Student: The target is an ATP-dependent zinc protease from Gallaecimonas, possibly a single domain.

Target sequence: MAEQHEKLLVGALESVRLHPSDAVLTARIDTGATSASLDARDIESFEVDGCDWVRFNIPTDDKGQGFMAVERKVLRWVRIIQSTSEQGERRPVVEFEFDIGPLTQKAEFNLSDRSHLGFPVLIGRNILENVMVVDVSKEYSLKLGSH

Starting binder: HLTAEQALDKAALQVLGDGEIEEPRQYPPERGSAFRFLLIYRVDAADKAADPNALPYRAYLVDVAPDPADPKKIRIVSVERFQLTDAEFARVEQ

In silico complex, binder last:
Amino acid sequence: MAEQHEKLLVGALESVRLHPSDAVLTARIDTGATSASLDARDIESFEVDGCDWVRFNIPTDDKGQGFMAVERKVLRWVRIIQSTSEQGERRPVVEFEFDIGPLTQKAEFNLSDRSHLGFPVLIGRNILENVMVVDVSKEYSLKLGSH
Amino acid sequence: HLTAEQALDKAALQVLGDGEIEEPRQYPPERGSAFRFLLIYRVDAADKAADPNALPYRAYLVDVAPDPADPKKIRIVSVERFQLTDAEFARVEQ
């Protein structure tokens, strides 16, 4: 029997569950974005044993009515350059484990304040490549499994 | 007048366009320029599909001066382009 390669079909929007918080948030699925982004507030950097760390607050819902404090090791720093902005934005990159439909994934997320955007999570090509196919005519097409 | 950060962002936009770059480095300027930056782009899956032999990073050493006609704009004096392995990038990070 030949091995089956099957990519997960996702819509333009999907629910994700972040670990270990179990926060369920809406992700915009964005094939135009290089890497994933997560809404984070009050980002403060600090150092542990010569390594950069950040502490920050993440939303626990899509409406910004609850937040949870998180600390993560900074994997690297990036700068976002946009023709629509006079100033680039420096962002820390951290790792999160999350569920999307039947899959559990571990991936890099850059952190920024996304309070002015419609959704707290953006899933970019770093997560999509080799794993997912996007059907832009669908939204919330996947059910999250039991915790 | 332009700050180094403003010059960096304008230089990155002209050389690389919109997007995400690794944390830039700034060096003392060389003759005839006001700023010298090392800009580093992490090669992604689309880039590797277009060029399977690409190294993990594209790097740009950029010399920048204010535009003599408009001090709120920059002029790129020179750009040196090269590629980096993961090991070479790690040394830049240190």

Tutor: Every structure and binding outcome here comes from computation, not experiment.

Student: Binder His1 has no steady target contact. Can asparagine in place of His1 be regarded as beneficial?

Tutor: Yes, it is predicted to be beneficial, and this variant becomes the running best. Asn1 makes no steady contact either, so the interface offers no explanation.

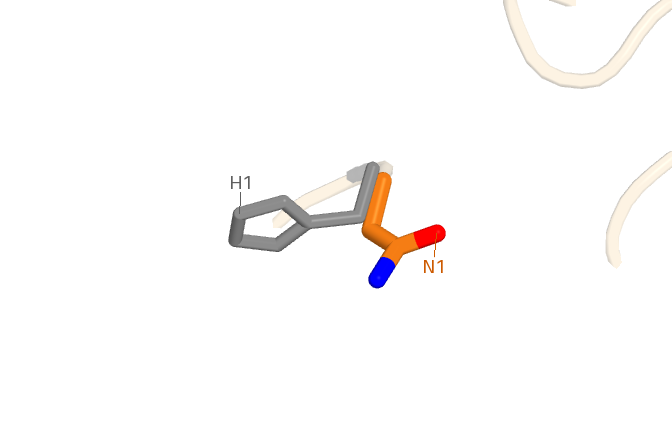
Asparagine in place of His1, with old side chains gray, new ones orange and target residues blue, though none is close enough here. Throughout, dashed lines are the polar contacts of just the one model drawn; the description keeps to bonds found in a majority of the models.

Student: Asp9, in the binder's first helix, salt-bridges target Arg79, touches Gln87 and hydrogen-bonds to Gly88's backbone. Is asparagine in place of Asp9 beneficial, detrimental or neutral?

Tutor: Detrimental, in the prediction, and only improvements are carried forward. Asn9 still hydrogen-bonds to the target loop, but the salt bridge disappears, suggesting the charge matters.

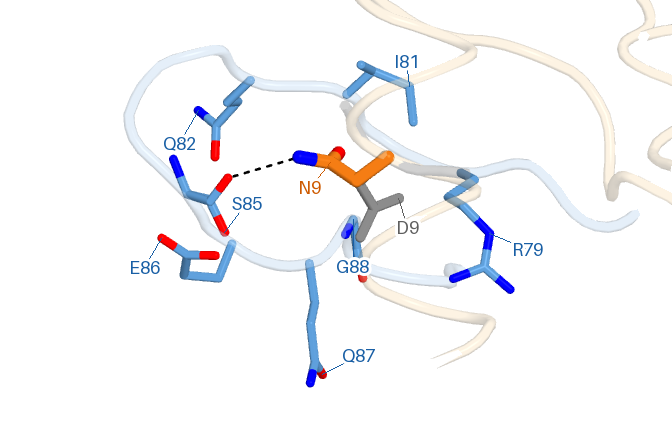
Asparagine in place of Asp9, near target Arg79 and Gly88.

Student: Ile21, on the binder's first strand, pairs backbones with target Arg79 and rests against Arg79 and Ile81. Would glutamate in place of Ile21 hurt the grip?

Tutor: Yes, predicted binding weakens greatly, with no reliable docking. Burying a carboxylate against target Ile81 is probably costly.

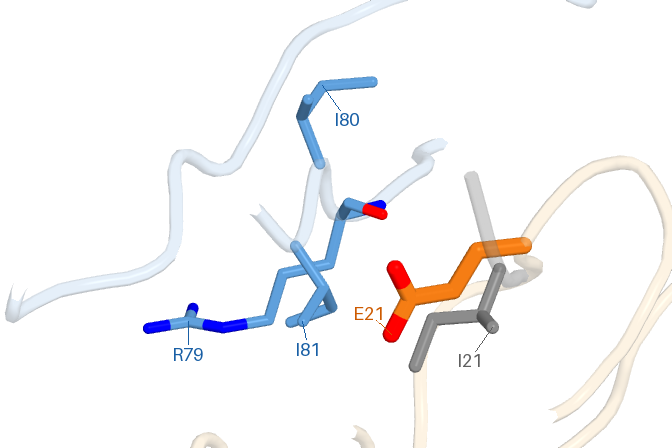
Glutamate in place of Ile21, overlaid on the earlier pose beside target Arg79 and Ile81.

Student: Is it beneficial to combine valine in place of Ile21, serine in place of Ala45, glutamate in place of Asp47 and isoleucine in place of Val92? Ala45 touches target Glu129; the last two lack steady contacts.

Tutor: No, it is predicted to be detrimental. Ser45 hydrogen-bonds to target Glu129, but the shorter Val21 misses target Ile81, a plausible cause that isn't isolated.

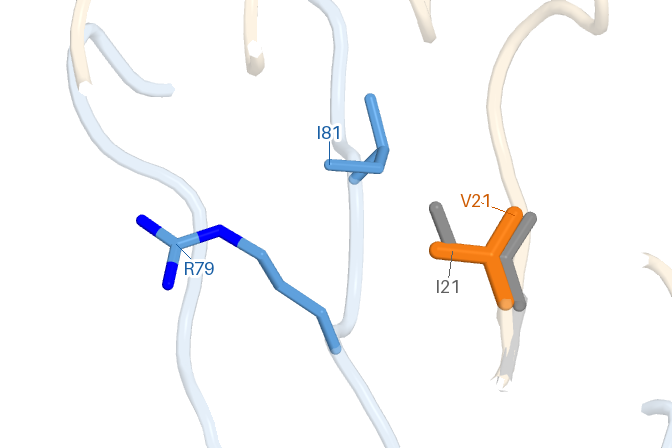
Valine in place of Ile21, beside target Arg79 and Ile81.

Student: Binder Glu20 engages target Ser35, Arg76, Val78 and Ile80. Binder Glu23 pairs backbones with target Trp77 and salt-bridges Arg90. How would you label aspartate in place of Glu20, lysine in place of Glu23, asparagine in place of Asp9 and proline in place of Ala45?

Tutor: Strongly detrimental, with no dependable pose predicted. Lys23 may repel target Arg90, and Asp20 may fall short of its partners.

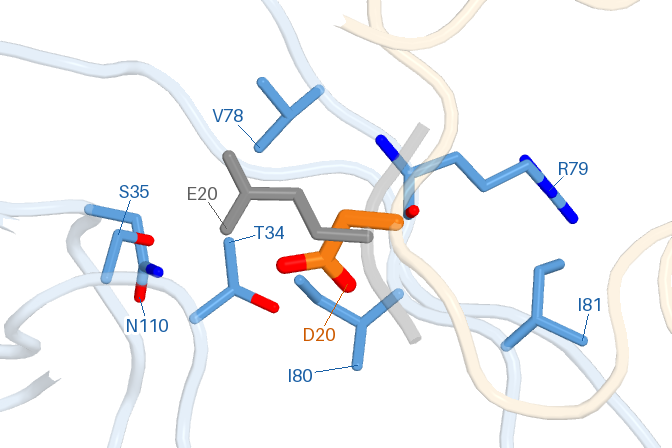
Aspartate in place of Glu20, overlaid on the earlier pose near target Ser35, Val78 and Ile80.

Student: Binder Asp18 hydrogen-bonds to target Ser83, and binder Gly19 pairs backbones with target Ile81. Would asparagine in place of Asp18, phenylalanine in place of Gly19, glutamine in place of Glu23 and leucine in place of Ala45 hurt?

Tutor: Yes, modelled binding is much weaker. Strand pairing survives, but Gln23 only hydrogen-bonds and packs with target Arg90. Losing that salt bridge may contribute.

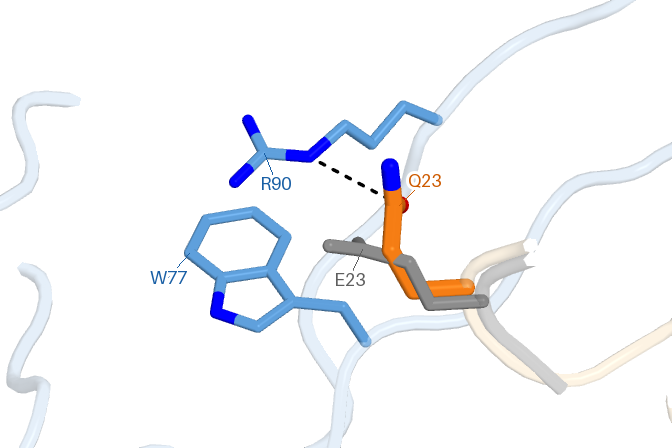
Glutamine in place of Glu23, beside target Trp77 and Arg90.

Student: Binder Leu13 touches target Ile81 and Ser83, and binder Glu22 salt-bridges target Arg76. Are phenylalanine in place of Leu13, isoleucine in place of Glu20, leucine in place of Glu22 and glutamine in place of Glu23 beneficial together?

Tutor: No, they are predicted to be very detrimental, leaving no credible pose. Stripping away the acids facing target Arg76 and Arg90 is a likely reason.

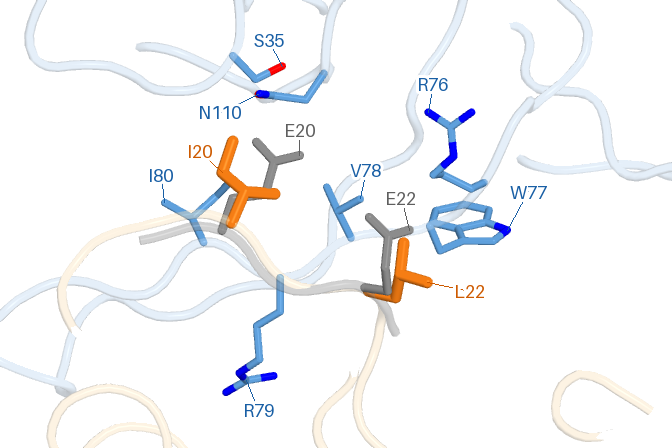
Isoleucine in place of Glu20 and leucine in place of Glu22, near target Arg76 and Val78.

Student: Binder Ala12 lies against target Ile81. Choose a label for phenylalanine in place of Ala12, asparagine in place of Asp9, valine in place of Ile21 and aspartate in place of Glu23.

Tutor: Highly detrimental, as computed. Asp23 keeps its salt bridge and Phe12 touches target Arg79 and Ile81, but Val21 loses its packing and Asn9 cannot form a salt bridge. Perhaps the bulky ring disturbs the fit.

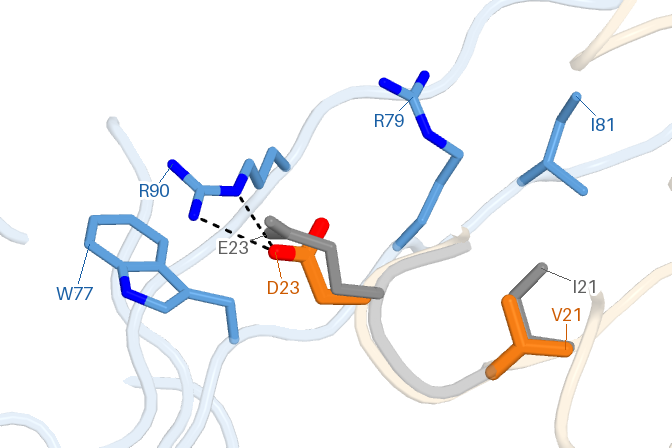
Aspartate in place of Glu23 and valine in place of Ile21, near target Trp77, Arg79, Ile81 and Arg90.

Student: Would leucine in place of Glu23 alone, the partner of target Trp77 and Arg90, hurt?

Tutor: Yes, the expected grip weakens sharply. Leu23 touches both but loses the salt bridge and backbone hydrogen bond, so packing seems insufficient.

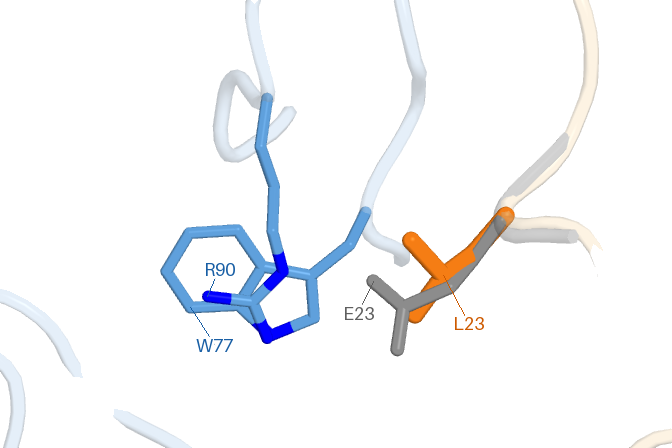
Leucine in place of Glu23, beside target Trp77 and Arg90.

Student: Binder Pro24, in the loop after the first strand, leans on target Arg79. Is tyrosine in place of Pro24 beneficial?

Tutor: No, the predicted loss is large. Tyr24 only grazes target Arg79, and binder Glu23 lets go of target Trp77. Proline's rigidity probably holds this loop in position.

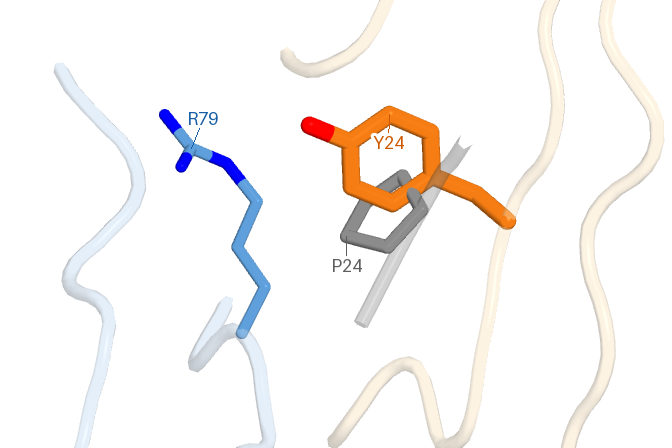
Tyrosine in place of Pro24, beside target Arg79.

Student: Binder Leu8 brushes target Arg79, while binder Arg42 salt-bridges target Glu108 near Arg76. Which label fits glutamine in place of Leu8, methionine in place of Leu13, tyrosine in place of Gly19 and lysine in place of Arg42?

Tutor: Severely detrimental, by prediction. The binder docks differently: Gln8 and Met13 lack steady contacts, Tyr19 loses the backbone pairing, and Lys42 meets target Glu47 and Asp52. No single cause can be separated.

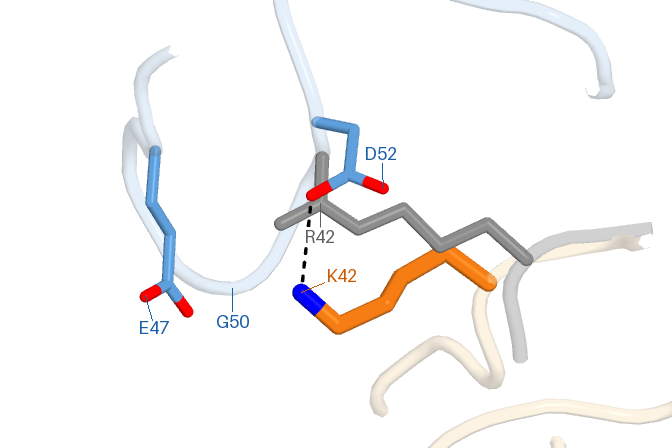
Lysine in place of Arg42, with the old binder overlaid on the new pose near target Glu47 and Asp52.

Student: Binder Glu5 starts out salt-bridged to target Arg79. Would alanine in place of Glu5, asparagine in place of Asp9, lysine in place of Leu13 and glutamine in place of Glu22 hurt?

Tutor: Yes, predicted binding falls steeply, with no trustworthy placement. Removing acids and adding lysine probably suits this arginine-rich surface poorly.

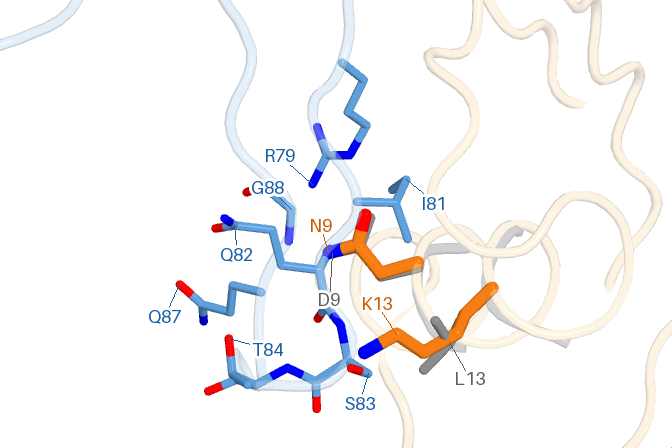
Asparagine in place of Asp9 and lysine in place of Leu13, overlaid on the earlier pose near target Arg79 and Ile81.

Student: Can aspartate in place of Glu23 alone, facing target Trp77 and Arg90, be considered beneficial?

Tutor: No, it is predicted to be about inconsequential, so Glu23 stays. Asp23 preserves the same contacts, suggesting charge matters more than length here.

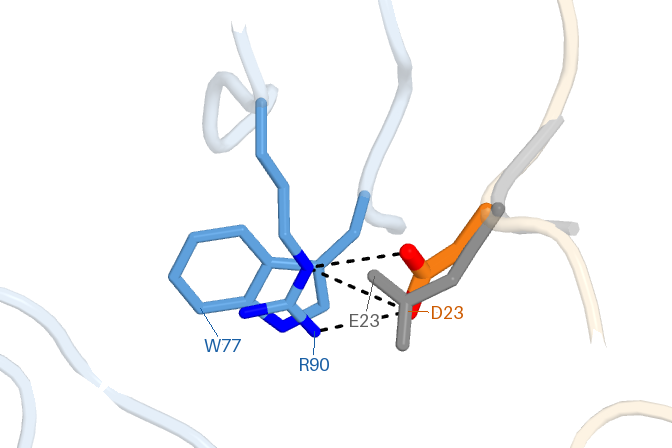
Aspartate in place of Glu23, beside target Trp77 and Arg90.

Student: And the label for lysine in place of Asp9, target Arg79's salt-bridge partner?

Tutor: Strongly detrimental, in the model. Lys9 turns to target Ser85 and Glu86, and binder Asp18 loses part of its hold on target Ser83. Repulsion from Arg79 could explain why lysine costs more than asparagine.

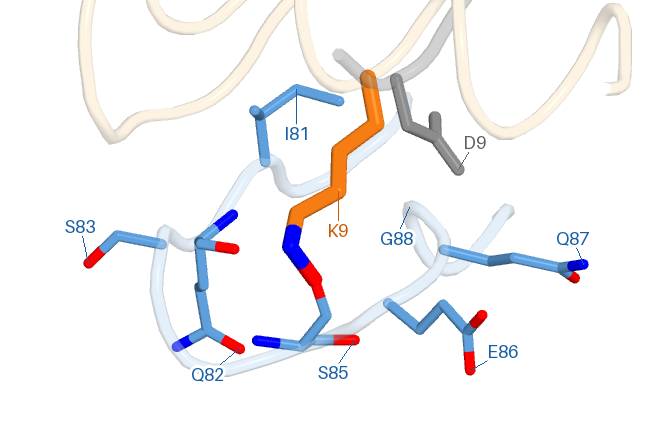
Lysine in place of Asp9, near target Ser83, Ser85 and Glu86.

Student: Would tryptophan in place of Phe37, threonine in place of Ile40, lysine in place of Ala69 and methionine in place of Glu93 hurt? None of these binder residues steadily touches the target.

Tutor: No, predicted binding improves, making this the running best. The new residues also lack steady contacts. Binder Arg42 gains packing against target Arg76, but it does so in poorer variants too, so the gain remains unexplained.

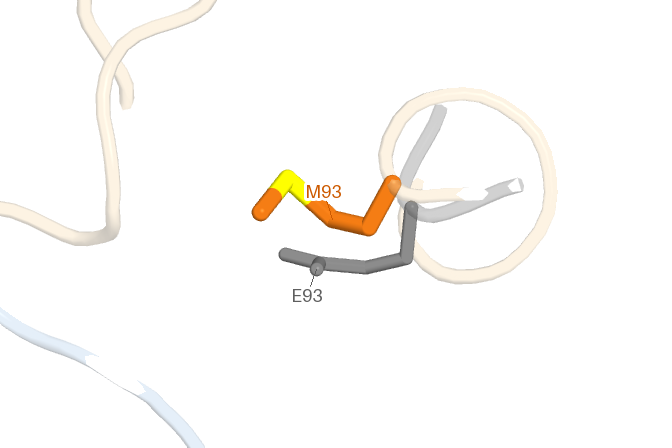
Methionine in place of Glu93, with no target residue close enough to draw.

Student: Are lysine in place of Ala12, asparagine in place of Asp18, tryptophan in place of Glu22 and glutamine in place of Arg42 beneficial? The originals contact target Ile81, Ser83, Arg76 and Glu108, respectively.

Tutor: No, they are predicted to be very detrimental, and no convincing complex forms. Forfeiting salt bridges and placing a charge against target Ile81 could both contribute.

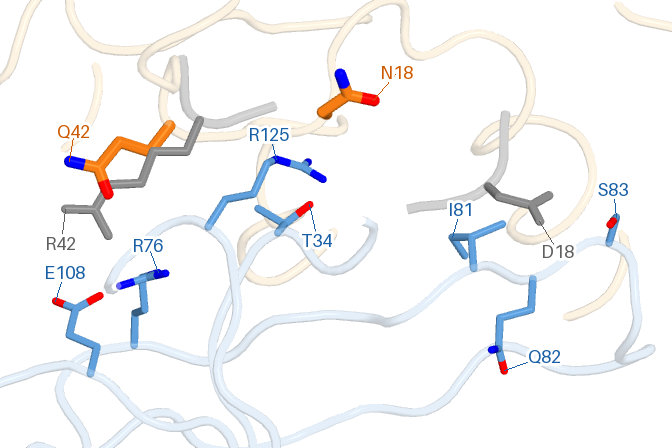
Asparagine in place of Asp18 and glutamine in place of Arg42, overlaid on the earlier pose near target Ser83 and Glu108.

Student: Binder Leu8, Asp9 and Ile21 meet target Arg79, and binder Ala45 meets target Glu129. Label tyrosine in place of Leu8, proline in place of Asp9, phenylalanine in place of Ile21 and serine in place of Ala45.

Tutor: Heavily detrimental, as modelled. Tyr8 and Phe21 touch target Ile81, but the salt bridges from binder positions 9 and 42 vanish. Proline may also distort the helix.

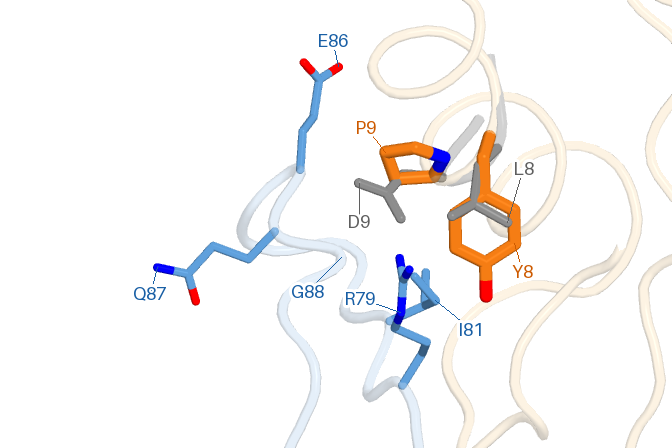
Proline in place of Asp9 and tyrosine in place of Leu8, near target Arg79, Ile81 and Gln87.

Student: Would valine in place of Glu22, which salt-bridges target Arg76, hurt?

Tutor: Yes, predicted binding weakens greatly. Val22 merely skims target Arg76, Trp77 and Val78. Although valine suits strands, it apparently cannot make up for the lost charge.

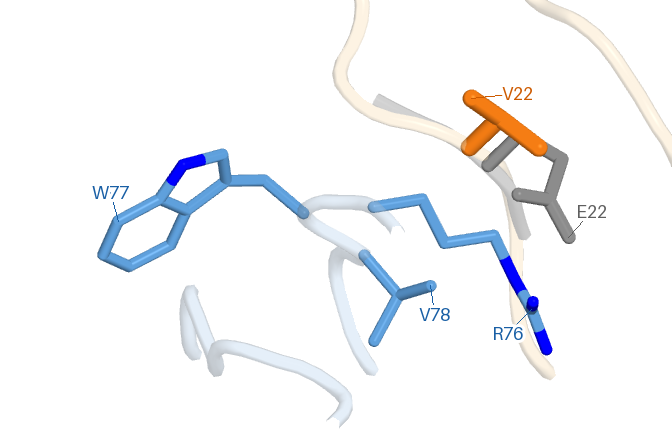
Valine in place of Glu22, beside target Arg76, Trp77 and Val78.

Student: Which design is best overall?

Tutor: The one carrying Asn1, Trp37, Thr40, Lys69 and Met93. It is predicted to bind far better than the start, with a confidently modelled interface, although none of those residues steadily contacts the target.

Final binder: NLTAEQALDKAALQVLGDGEIEEPRQYPPERGSAFRWLLTYRVDAADKAADPNALPYRAYLVDVAPDPKDPKKIRIVSVERFQLTDAEFARVMQ

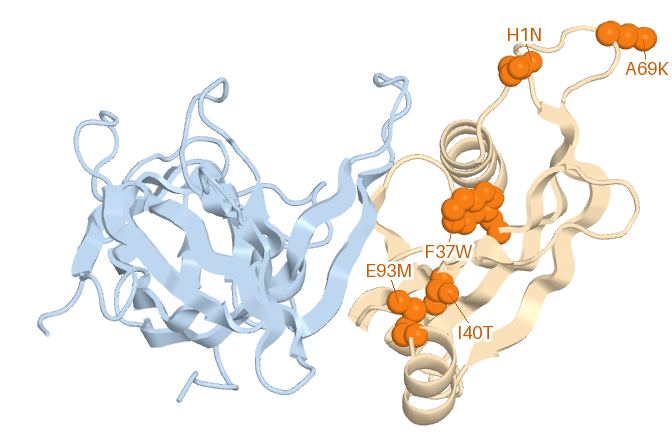
The final complex, with the target pale blue, the binder pale orange and changed side chains as orange spheres.

Student: What does this target want from a binder?

Tutor: The predictions favor binder residues 19 to 23 pairing backbones with the target strand from Trp77 to Ile81, with Pro24 following. Acids should face the target's arginines: Asp9 toward Arg79, Glu20 and Glu22 toward Arg76, and glutamate or aspartate at position 23 toward Arg90. Binder Ile21, Ala12 and Leu13 provide nonpolar cover for target Ile81, while binder Asp18 holds target Ser83 and binder Arg42 pairs with target Glu108. Support for positions 12, 13, 18, 19, 20 and 42 is less direct, since they change only in combinations.

The predictions disfavor neutralizing or reversing those acids, putting a charge at position 21, or swapping Pro24 for tyrosine. Variants that add bulky aromatics at the interface all fare poorly. The predicted gains come from keeping this interface intact and changing residues outside it.